# Substitutions in a nanobody against a ferric uptake regulator

The target is the ferric uptake regulation protein of *Dyadobacter koreensis*.

Target sequence: MILSDEIKNYCTSKNLRCTNNRLMLADYLQKLEGKAEADTLYMMFRKNGIKISPATIYQMLDWMVRQGFVTRIPGDNRRNVYCVQPGPMVS

Starting nanobody, numbered sequentially along the chain: EVQLVESGGGLVQPGGSLRLSCVGSGRTLSGYNLGWYRQAPGQEPEFLARILVNGVTNYADSVKGRFTISRDLAKSTVYLQMDYLKPEDTAVYYCNAFDPLRAREAWGQGTQVTVSS

Structure prediction before any mutation:
């Protein structure tokens, strides 16, 4: 399952605008094995020559978390790690 | 703190159908990704199906087309409809609720499903 396709399909089904930056953020997150801090994702936008504010990165991540696509996990030194929902952790 | 209780497991013949229910209490199930997993003895737990906070569903390839996840938030219940059951589906089935904002999860105690002639 590709996260950016899932987000695009959801947005289309709800007649919601889905920006290219949101879809690129989803792709970057998946490239990082579905787990990253916000500053790592920000640096990927910079490396690709895309101007975007850190605030916009956080807004897109927050949206993904509130939809259930992404989980916000407290990381070391108070920086959150964002990941696509992990598999089973029980047994 | 949400608490989950599964029901609906039992013995069923190959080719049969079964519907599992999972009732949540303590908190509303809105705001949770809800899922079903199963575990056979000596095996790792297997993801089956998930319904996200926003209603999007995902299925493992092994059950796609045979199993259907749904929810009724007013009744605080998530369901797993299982059709065309096979002996390989024999396992304990677990319900899971995962809060993506807080990275907190809850599991039910499990319900046994046995598919045997």
């Amino acid at each position: 399952m590709i996260l950016s396709d899932e987000i695009k399909n959801y947005c289309t089904s709800k007649n919601l605008r889905c920006t290219n930056n949101r879809l690129m953020l989803a792709d970057y997150l998946q490239k990082l094995e579905g787990k990253a801090e916000a500053d790592t994702l920000y640096m990927m936008f910079r490396k690709n020559g895309i101007k975007i504010s850190p605030a916009t990165i956080y807004q897109m991540l927050d949206w993904m978390v509130r939809q259930g696509f992404v989980t916000r996990i407290p990381g070391d030194n108070r920086r959150n790690v964002y990941c696509v929902q992990p598999g089973p952790m029980v047994s | 703190e949400v608490q989950l209780v599964e029901s609906g497991g039992g013995l069923v013949q190959p080719g049969g159908s079964l519907r599992l229910s999972c009732v949540g209490s303590g908190r509303t199930l809105s705001g949770y990704n809800l899922g079903w997993y199963r575990q056979a003895p000596g095996q790792e737990p297997e993801f089956l199906a998930r319904i996200l906070v926003n209603g999007v569903t995902n299925y493992a390839d092994s059950v796609k087309g045979r199993f259907t996840i749904s929810r009724d938030l007013a009744k605080s219940t998530v369901y797993l409809q299982m059709d065309y059951l096979k002996p390989e589906d024999t396992a304990v089935y677990y319900c899971n609720a995962f809060d993506p904002l807080r990275a907190r999860e809850a599991w039910g105690q499990g319900t046994q499903v046995t598919v045997s002639s």

The structures and binding effects described here, however plausible, are computed predictions and have not been measured.

## Round 1: L52F+L101I

The starting nanobody is the first reference. Its Leu52, in CDR2, rests against target Phe69, while its Leu101, in CDR3, touches target Val65 and hydrogen-bonds through its backbone to Arg72.

The variant scores far below the reference and is discarded. It has no reliable binding pose, so no new contacts can be read. The larger ring at 52 or the β-branch at 101 could be responsible.

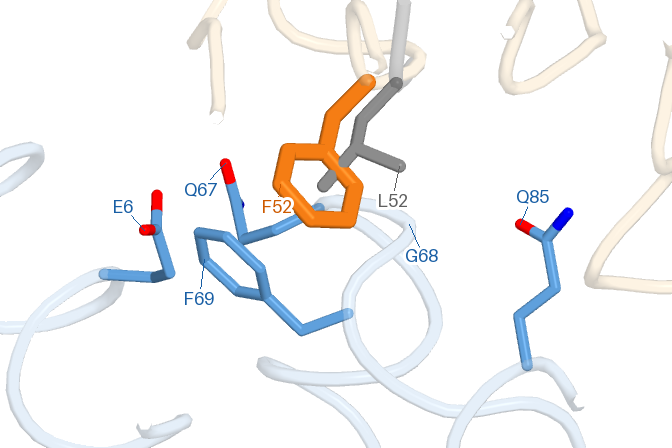
L52F, with the old side chain in gray, the new one in orange, and target residues including Gly68 and Phe69 in blue. Each close-up shows one of several predicted models, with close polar atoms joined by dashes; the text goes by what most predictions agree on, which may be fewer bonds.

## Round 2: L52F+N54V

Phenylalanine again replaces Leu52 beside target Phe69. Valine replaces CDR2 Asn54, which lies against target Tyr10 and Gln67 and hydrogen-bonds to the latter through both backbone and side chain.

The pair is predicted to destabilize the complex greatly, and its placement is uncertain. Crowding by Phe52 would explain both rounds so far, although neither tests it alone.

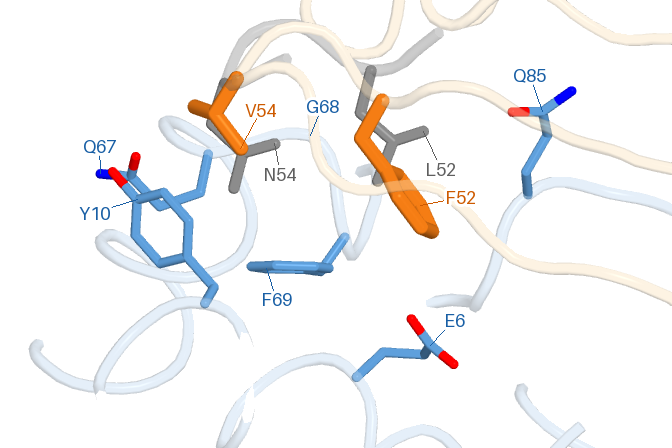
L52F and N54V near target Tyr10, Gln67 and Phe69.

## Round 3: L52E+L101I

Leu52, the neighbor of target Phe69, now becomes glutamate, and Leu101, next to target Val65 and Arg72, becomes isoleucine.

This nanobody is predicted to bind much more weakly, with no dependable pose. Burying a carboxylate against an aromatic ring is usually costly, but Ile101 may share the blame.

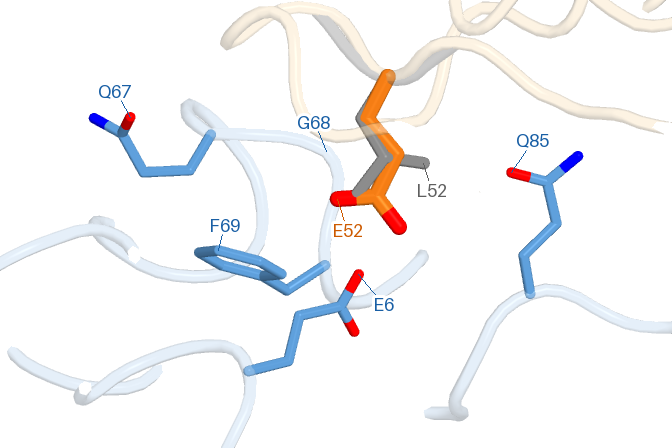
L52E overlaid on the reference pose, near target Glu6 and Phe69.

## Round 4: L101K

Only Leu101 changes, putting lysine where the binder meets target Val65 and Arg72.

The result falls far below the reference. No trustworthy structure shows why, but a positive charge may be unwelcome so close to target Arg66 and Arg72.

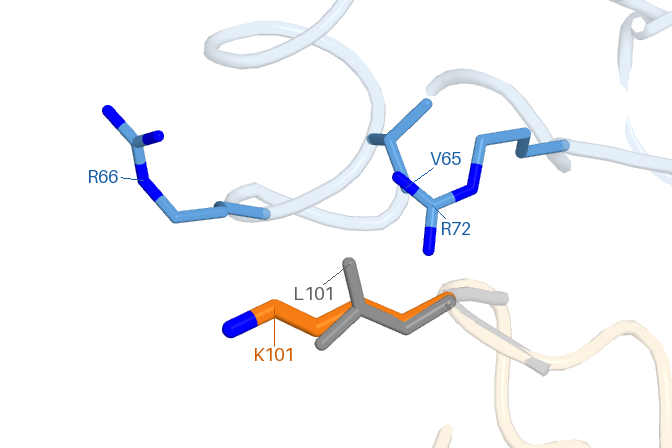
L101K overlaid on the reference pose, with target Val65, Arg66 and Arg72.

## Round 5: L52Y+A103L

Two side chains grow: Leu52, which contacts target Phe69, and CDR3 Ala103, which contacts target Ile73.

Much weaker binding is predicted, and the nanobody cannot be placed with confidence. Where surfaces already meet, extra bulk can force them apart, which may happen at either site.

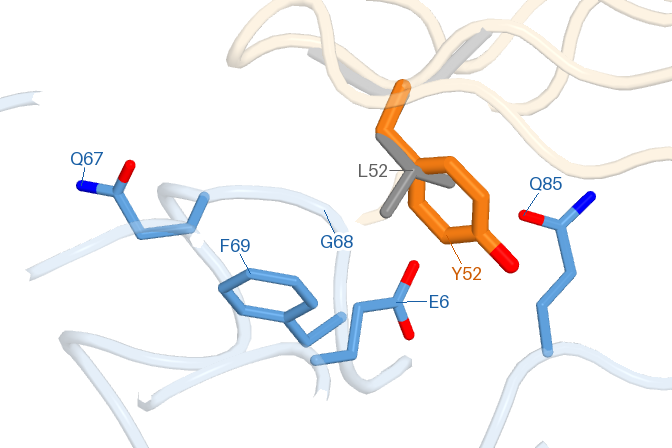
L52Y superimposed on the reference pose, beside target Gly68 and Phe69.

## Round 6: P100Y+E105N

Both substitutions lie in CDR3. Pro100 shares a main-chain hydrogen bond with target Arg72, whereas Glu105 only grazes target Val90.

The variant scores far below the reference, and its contacts are undetermined. Proline restricts the backbone, so its removal may loosen the loop, though an effect of Asn105 cannot be excluded.

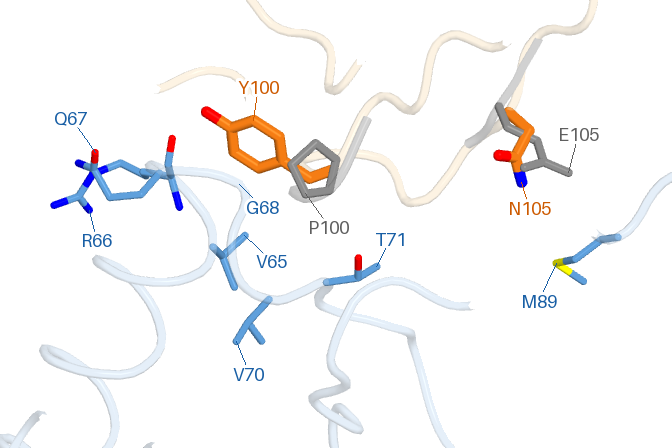
P100Y and E105N on the reference pose, with target residues including Gly68, Thr71 and Met89.

## Round 7: N54A+F98L

Alanine replaces Asn54, removing the amide that hydrogen-bonds to target Gln67 beside Tyr10. Leucine replaces CDR3 Phe98, which leans on target Thr71.

The variant is predicted to bind more tightly and becomes the reference. Ala54 still touches target Tyr10 and Gln67 and retains the main-chain bond. Leu98 reaches target Pro86 as well as Thr71, and binder Val53 gains contact with target Gln67. The smaller side chains may let the loops settle more snugly, outweighing the lost hydrogen bond. The credit belongs to the pair.

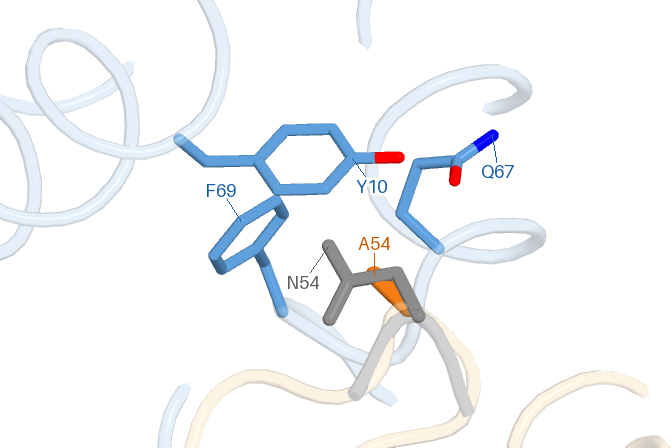
N54A with target Tyr10, Gln67 and Phe69.

## Round 8: L52T+P100E

In the new reference, Leu52 covers target Gly68 and Phe69, and Pro100 touches target Gly68 while bonding to the Arg72 backbone. Both receive polar replacements.

A large destabilization of the complex is predicted, with no clear pose. Loss of nonpolar cover around target Gly68 is one possible cause, and a more flexible CDR3 is another.

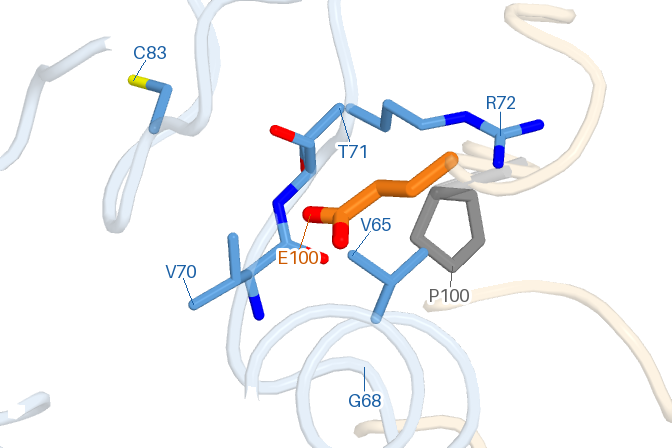
P100E overlaid on the reference pose, near target Gly68, Thr71 and Arg72.

## Round 9: L52P+T57Y

Proline takes the place of Leu52 over target Gly68 and Phe69. Tyrosine replaces Thr57, a CDR2 residue in marginal contact with target Glu6.

The design scores far below the reference and yields no reliable interface. Proline lacks a backbone NH and could distort CDR2, but its effect cannot be separated from that of the tyrosine.

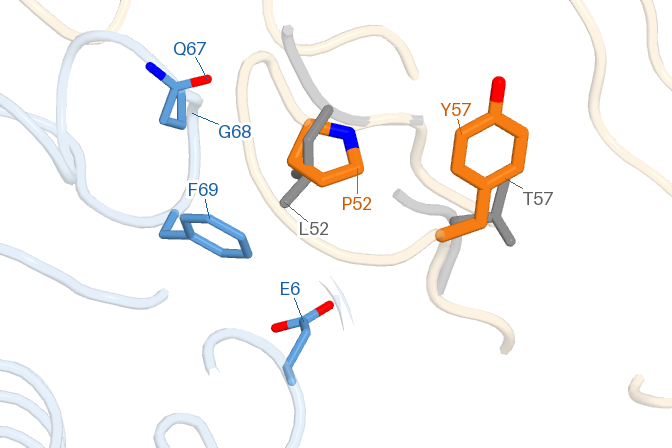
L52P and T57Y on the reference pose, with target Glu6, Gly68 and Phe69.

## Round 10: N58R

Asn58, in CDR2, hydrogen-bonds to target Glu6. Arginine makes this side chain longer and positively charged.

The substitution is predicted to stabilize the complex and is carried forward. Arg58 forms a salt bridge with target Glu6 and lies against both that residue and Met1. Because nothing else changes, the gain belongs to arginine, probably through its combination of reach and complementary charge.

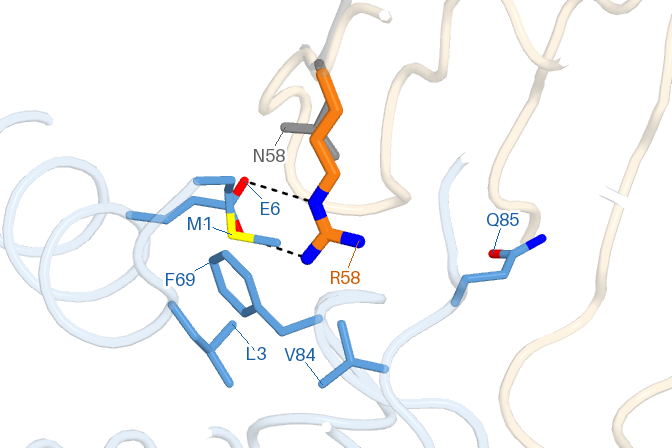
N58R among target residues including Met1, Glu6 and Gln85.

## Round 11: R58A+E105S

Arg58, in contact with target Met1 and Glu6, is cut back to alanine. Glu105, now just brushing target Met89, becomes serine.

The variant is predicted to bind more weakly, so the reference stands. Neither new residue holds a steady contact. Binder Arg50 takes up a salt bridge with target Glu6, but this apparently does not make up for what is removed.

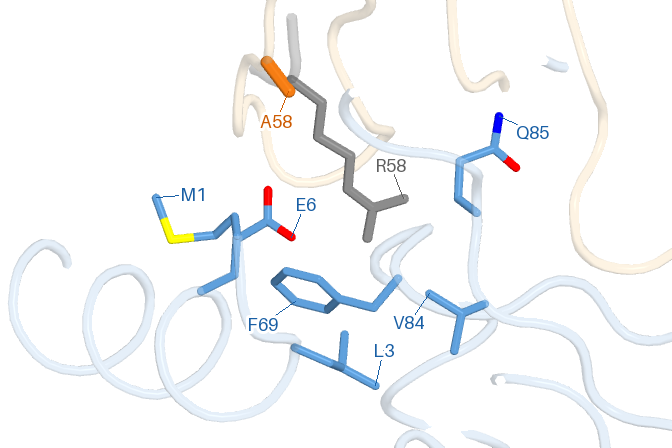
R58A with target Met1, Glu6 and Gln85.

## Round 12: R50V+P100I

CDR2 Arg50 lightly touches target Gln85, Pro86 and Gly87, and Pro100 meets target Gly68 and the backbone of Arg72. Both become β-branched and nonpolar.

This pair scores far below the reference. Val50 has no persistent contact, and Ile100 still touches target Gly68 but lacks the bond to Arg72. Binder Leu101 also loses its hold on target Val65 and Arg72, and binder Val53 parts from target Gly68. The pattern suggests that proline positions its stretch of CDR3, although Val50 may contribute.

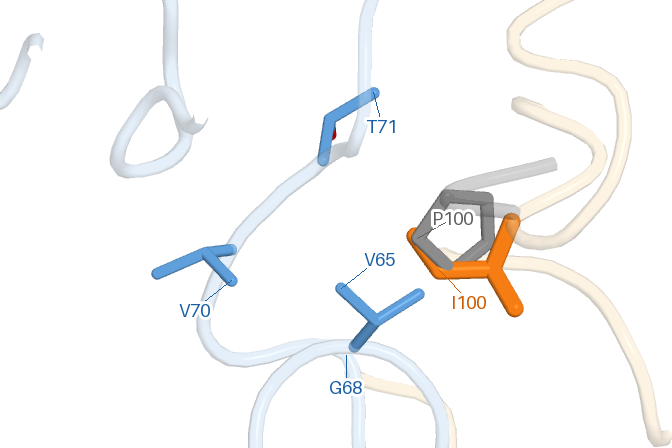
P100I beside target Val65, Gly68, Val70 and Thr71.

## Round 13: R58V+N96A

Valine replaces Arg58, the salt-bridge partner of target Glu6. Alanine replaces CDR3 Asn96, which has no lasting contact with the target.

Predicted binding is weaker than for the reference. Val58 only skims target Met1 and Gln85, Ala96 makes no steady contact, and binder Val56 loses touch with target Glu6. Disengagement from that glutamate is the likeliest cause.

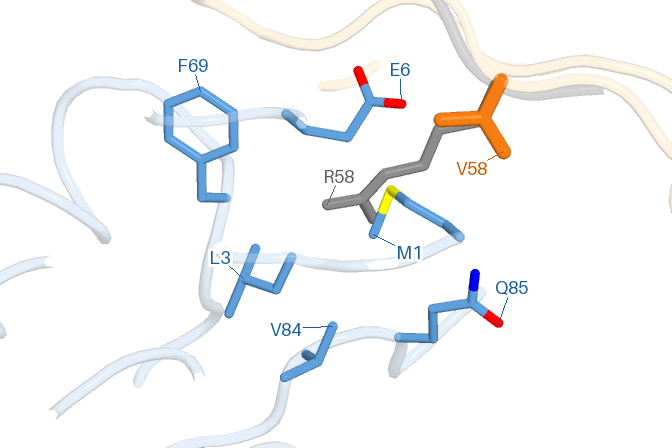
R58V near target Met1, Glu6 and Gln85.

## Round 14: L52F+L101G

Leu52 becomes phenylalanine over target Gly68 and Phe69. Glycine removes the side chain of Leu101, which here touches target Val65 and Arg66 while its backbone bonds to Arg72.

The combination is predicted to destabilize the complex severely and gives no credible pose. Crowding in CDR2 and added flexibility in CDR3 are both plausible explanations.

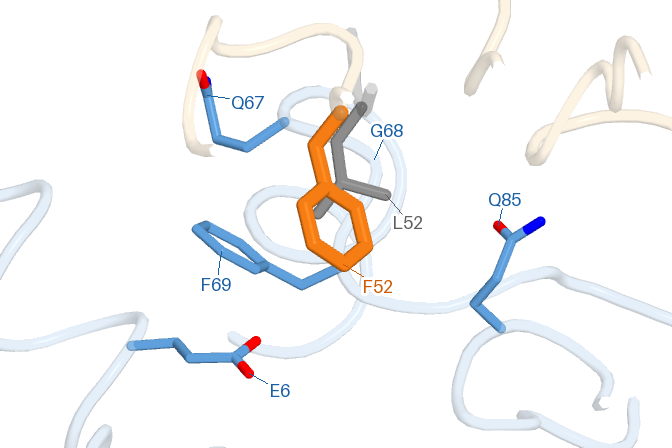
L52F with target Gln67, Gly68 and Phe69.

## Round 15: L52D+A54D

Aspartate enters CDR2 twice, replacing Leu52 against target Gly68 and Phe69, and Ala54 against target Tyr10 and Gln67.

The variant scores far below the reference, and its binding geometry is unresolved. Both carboxylates would probably have to shed water beside aromatic rings, and target Glu6 could repel them.

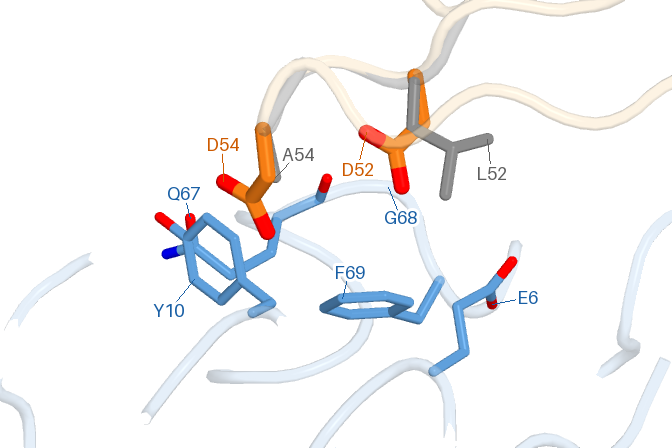
L52D and A54D superimposed on the reference pose, near target Glu6, Tyr10 and Phe69.

## Round 16: L52D+L101F

Aspartate again replaces Leu52 at target Gly68 and Phe69, while phenylalanine replaces Leu101 at target Val65, Arg66 and Arg72.

The nanobody is predicted to bind far more weakly, without a well-defined pose. A poorly accommodated charge at 52 would agree with rounds 3 and 15, but the effect of Phe101 remains unknown.

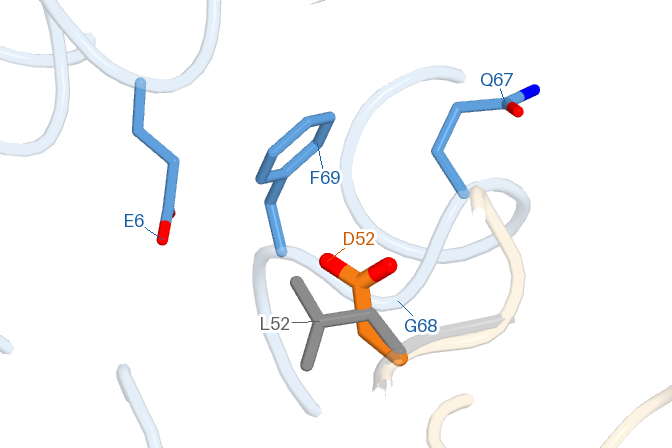
L52D on the reference pose, with target Glu6, Gly68 and Phe69.

## Round 17: L101Q+E105Q

Two CDR3 residues become glutamine. Leu101 contacts target Val65, Arg66 and Arg72, and Glu105 scarcely reaches target Met89.

The variant scores above the reference and replaces it. Gln101 no longer touches target Arg66 but preserves the Val65 contact and the backbone bond to Arg72. Gln105 hydrogen-bonds to the backbone of target Gly87 and Val90, and binder Arg58 gains a bond to target Gln85.

An amide can donate hydrogen bonds where a carboxylate cannot, which may favor Gln105, though neither substitution is isolated. The tolerance of neutral, polar Gln101 also suggests that charge is the trouble with lysine in round 4.

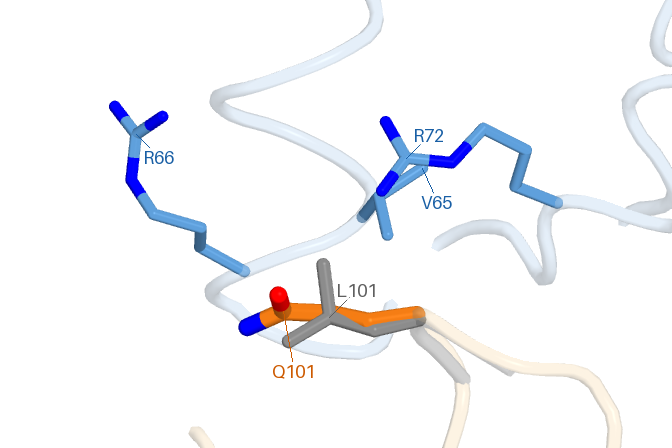
L101Q with target Val65, Arg66 and Arg72.

## Round 18: V53D+A54L

Val53, in CDR2, sits against target Gln67 and Gly68 and becomes aspartate. Ala54, which touches target Tyr10 and bonds to the Gln67 backbone, grows to leucine.

Much weaker binding is predicted, and no reliable pose emerges. This close-fitting turn may reject the charge at 53, the branched bulk at 54, or both.

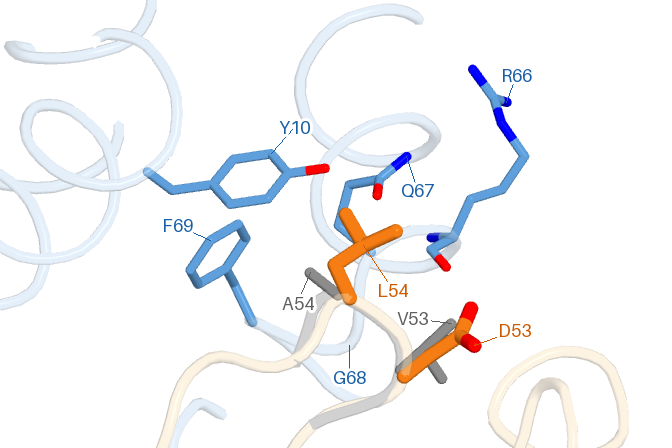
V53D and A54L overlaid on the reference pose, near target Tyr10, Gln67 and Gly68.

## Round 19: R58T

Threonine replaces Arg58. In the reference, this arginine touches target Met1, pairs with Glu6, and hydrogen-bonds to target Gln85 and the backbones of Phe69 and Val84.

The substitution is predicted to destabilize the complex and is not kept. Thr58 retains only a hydrogen bond to target Glu6, while binder Arg50 settles against target Gln85. A short, neutral side chain seems unable to span the same network.

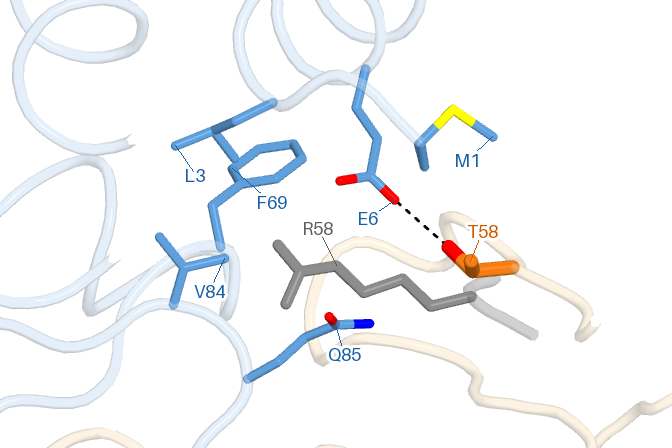
R58T among target Met1, Glu6, Phe69, Val84 and Gln85.

## The final design: N54A+N58R+F98L+L101Q+E105Q

The best design is the reference established in round 17: EVQLVESGGGLVQPGGSLRLSCVGSGRTLSGYNLGWYRQAPGQEPEFLARILVAGVTRYADSVKGRFTISRDLAKSTVYLQMDYLKPEDTAVYYCNALDPQRARQAWGQGTQVTVSS

It combines the substitutions of rounds 7, 10 and 17, scores far above the starting nanobody, and has a confidently predicted interface.

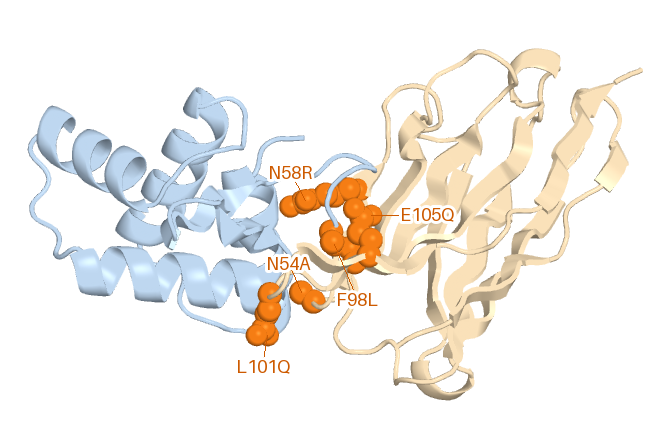
The final complex, with the target in pale blue, the binder in pale orange, and side chains that differ from the start as orange spheres.

## What this target wants from a binder

In CDR2, the predictions favor compact nonpolar side chains against target Tyr10, Gln67, Gly68 and Phe69, supplied by binder Leu52, Val53, Ala54 and Val56. Beside this patch they favor a long, positive side chain facing target Glu6. This is the best-supported preference, since binder Arg58 scores above both asparagine and threonine in single substitutions.

In CDR3, they favor Pro100 and a neutral leucine or glutamine at 101, which maintain backbone hydrogen bonds to target Arg72. Binder Leu98 and Ala103 provide nonpolar contacts with target Pro86 and Ile73, respectively, and binder Gln105 offers an amide to the backbone of target Gly87 and Val90. Elsewhere, binder Asn33 and Arg50 hydrogen-bond to target Gly68 and Gln85, respectively, and framework Tyr37 and Trp107 rest against target Pro88.

The predictions disfavor lysine at binder position 101 and short side chains at 58. Every variant that replaces Leu52 or Pro100, including those with acidic residues, scores far below its reference, as do those with aspartate at 53 or 54. Those changes always come with a second substitution, so their individual costs are inferred, but the safest course is to keep Leu52 and Pro100 and leave the CDR2 turn uncharged.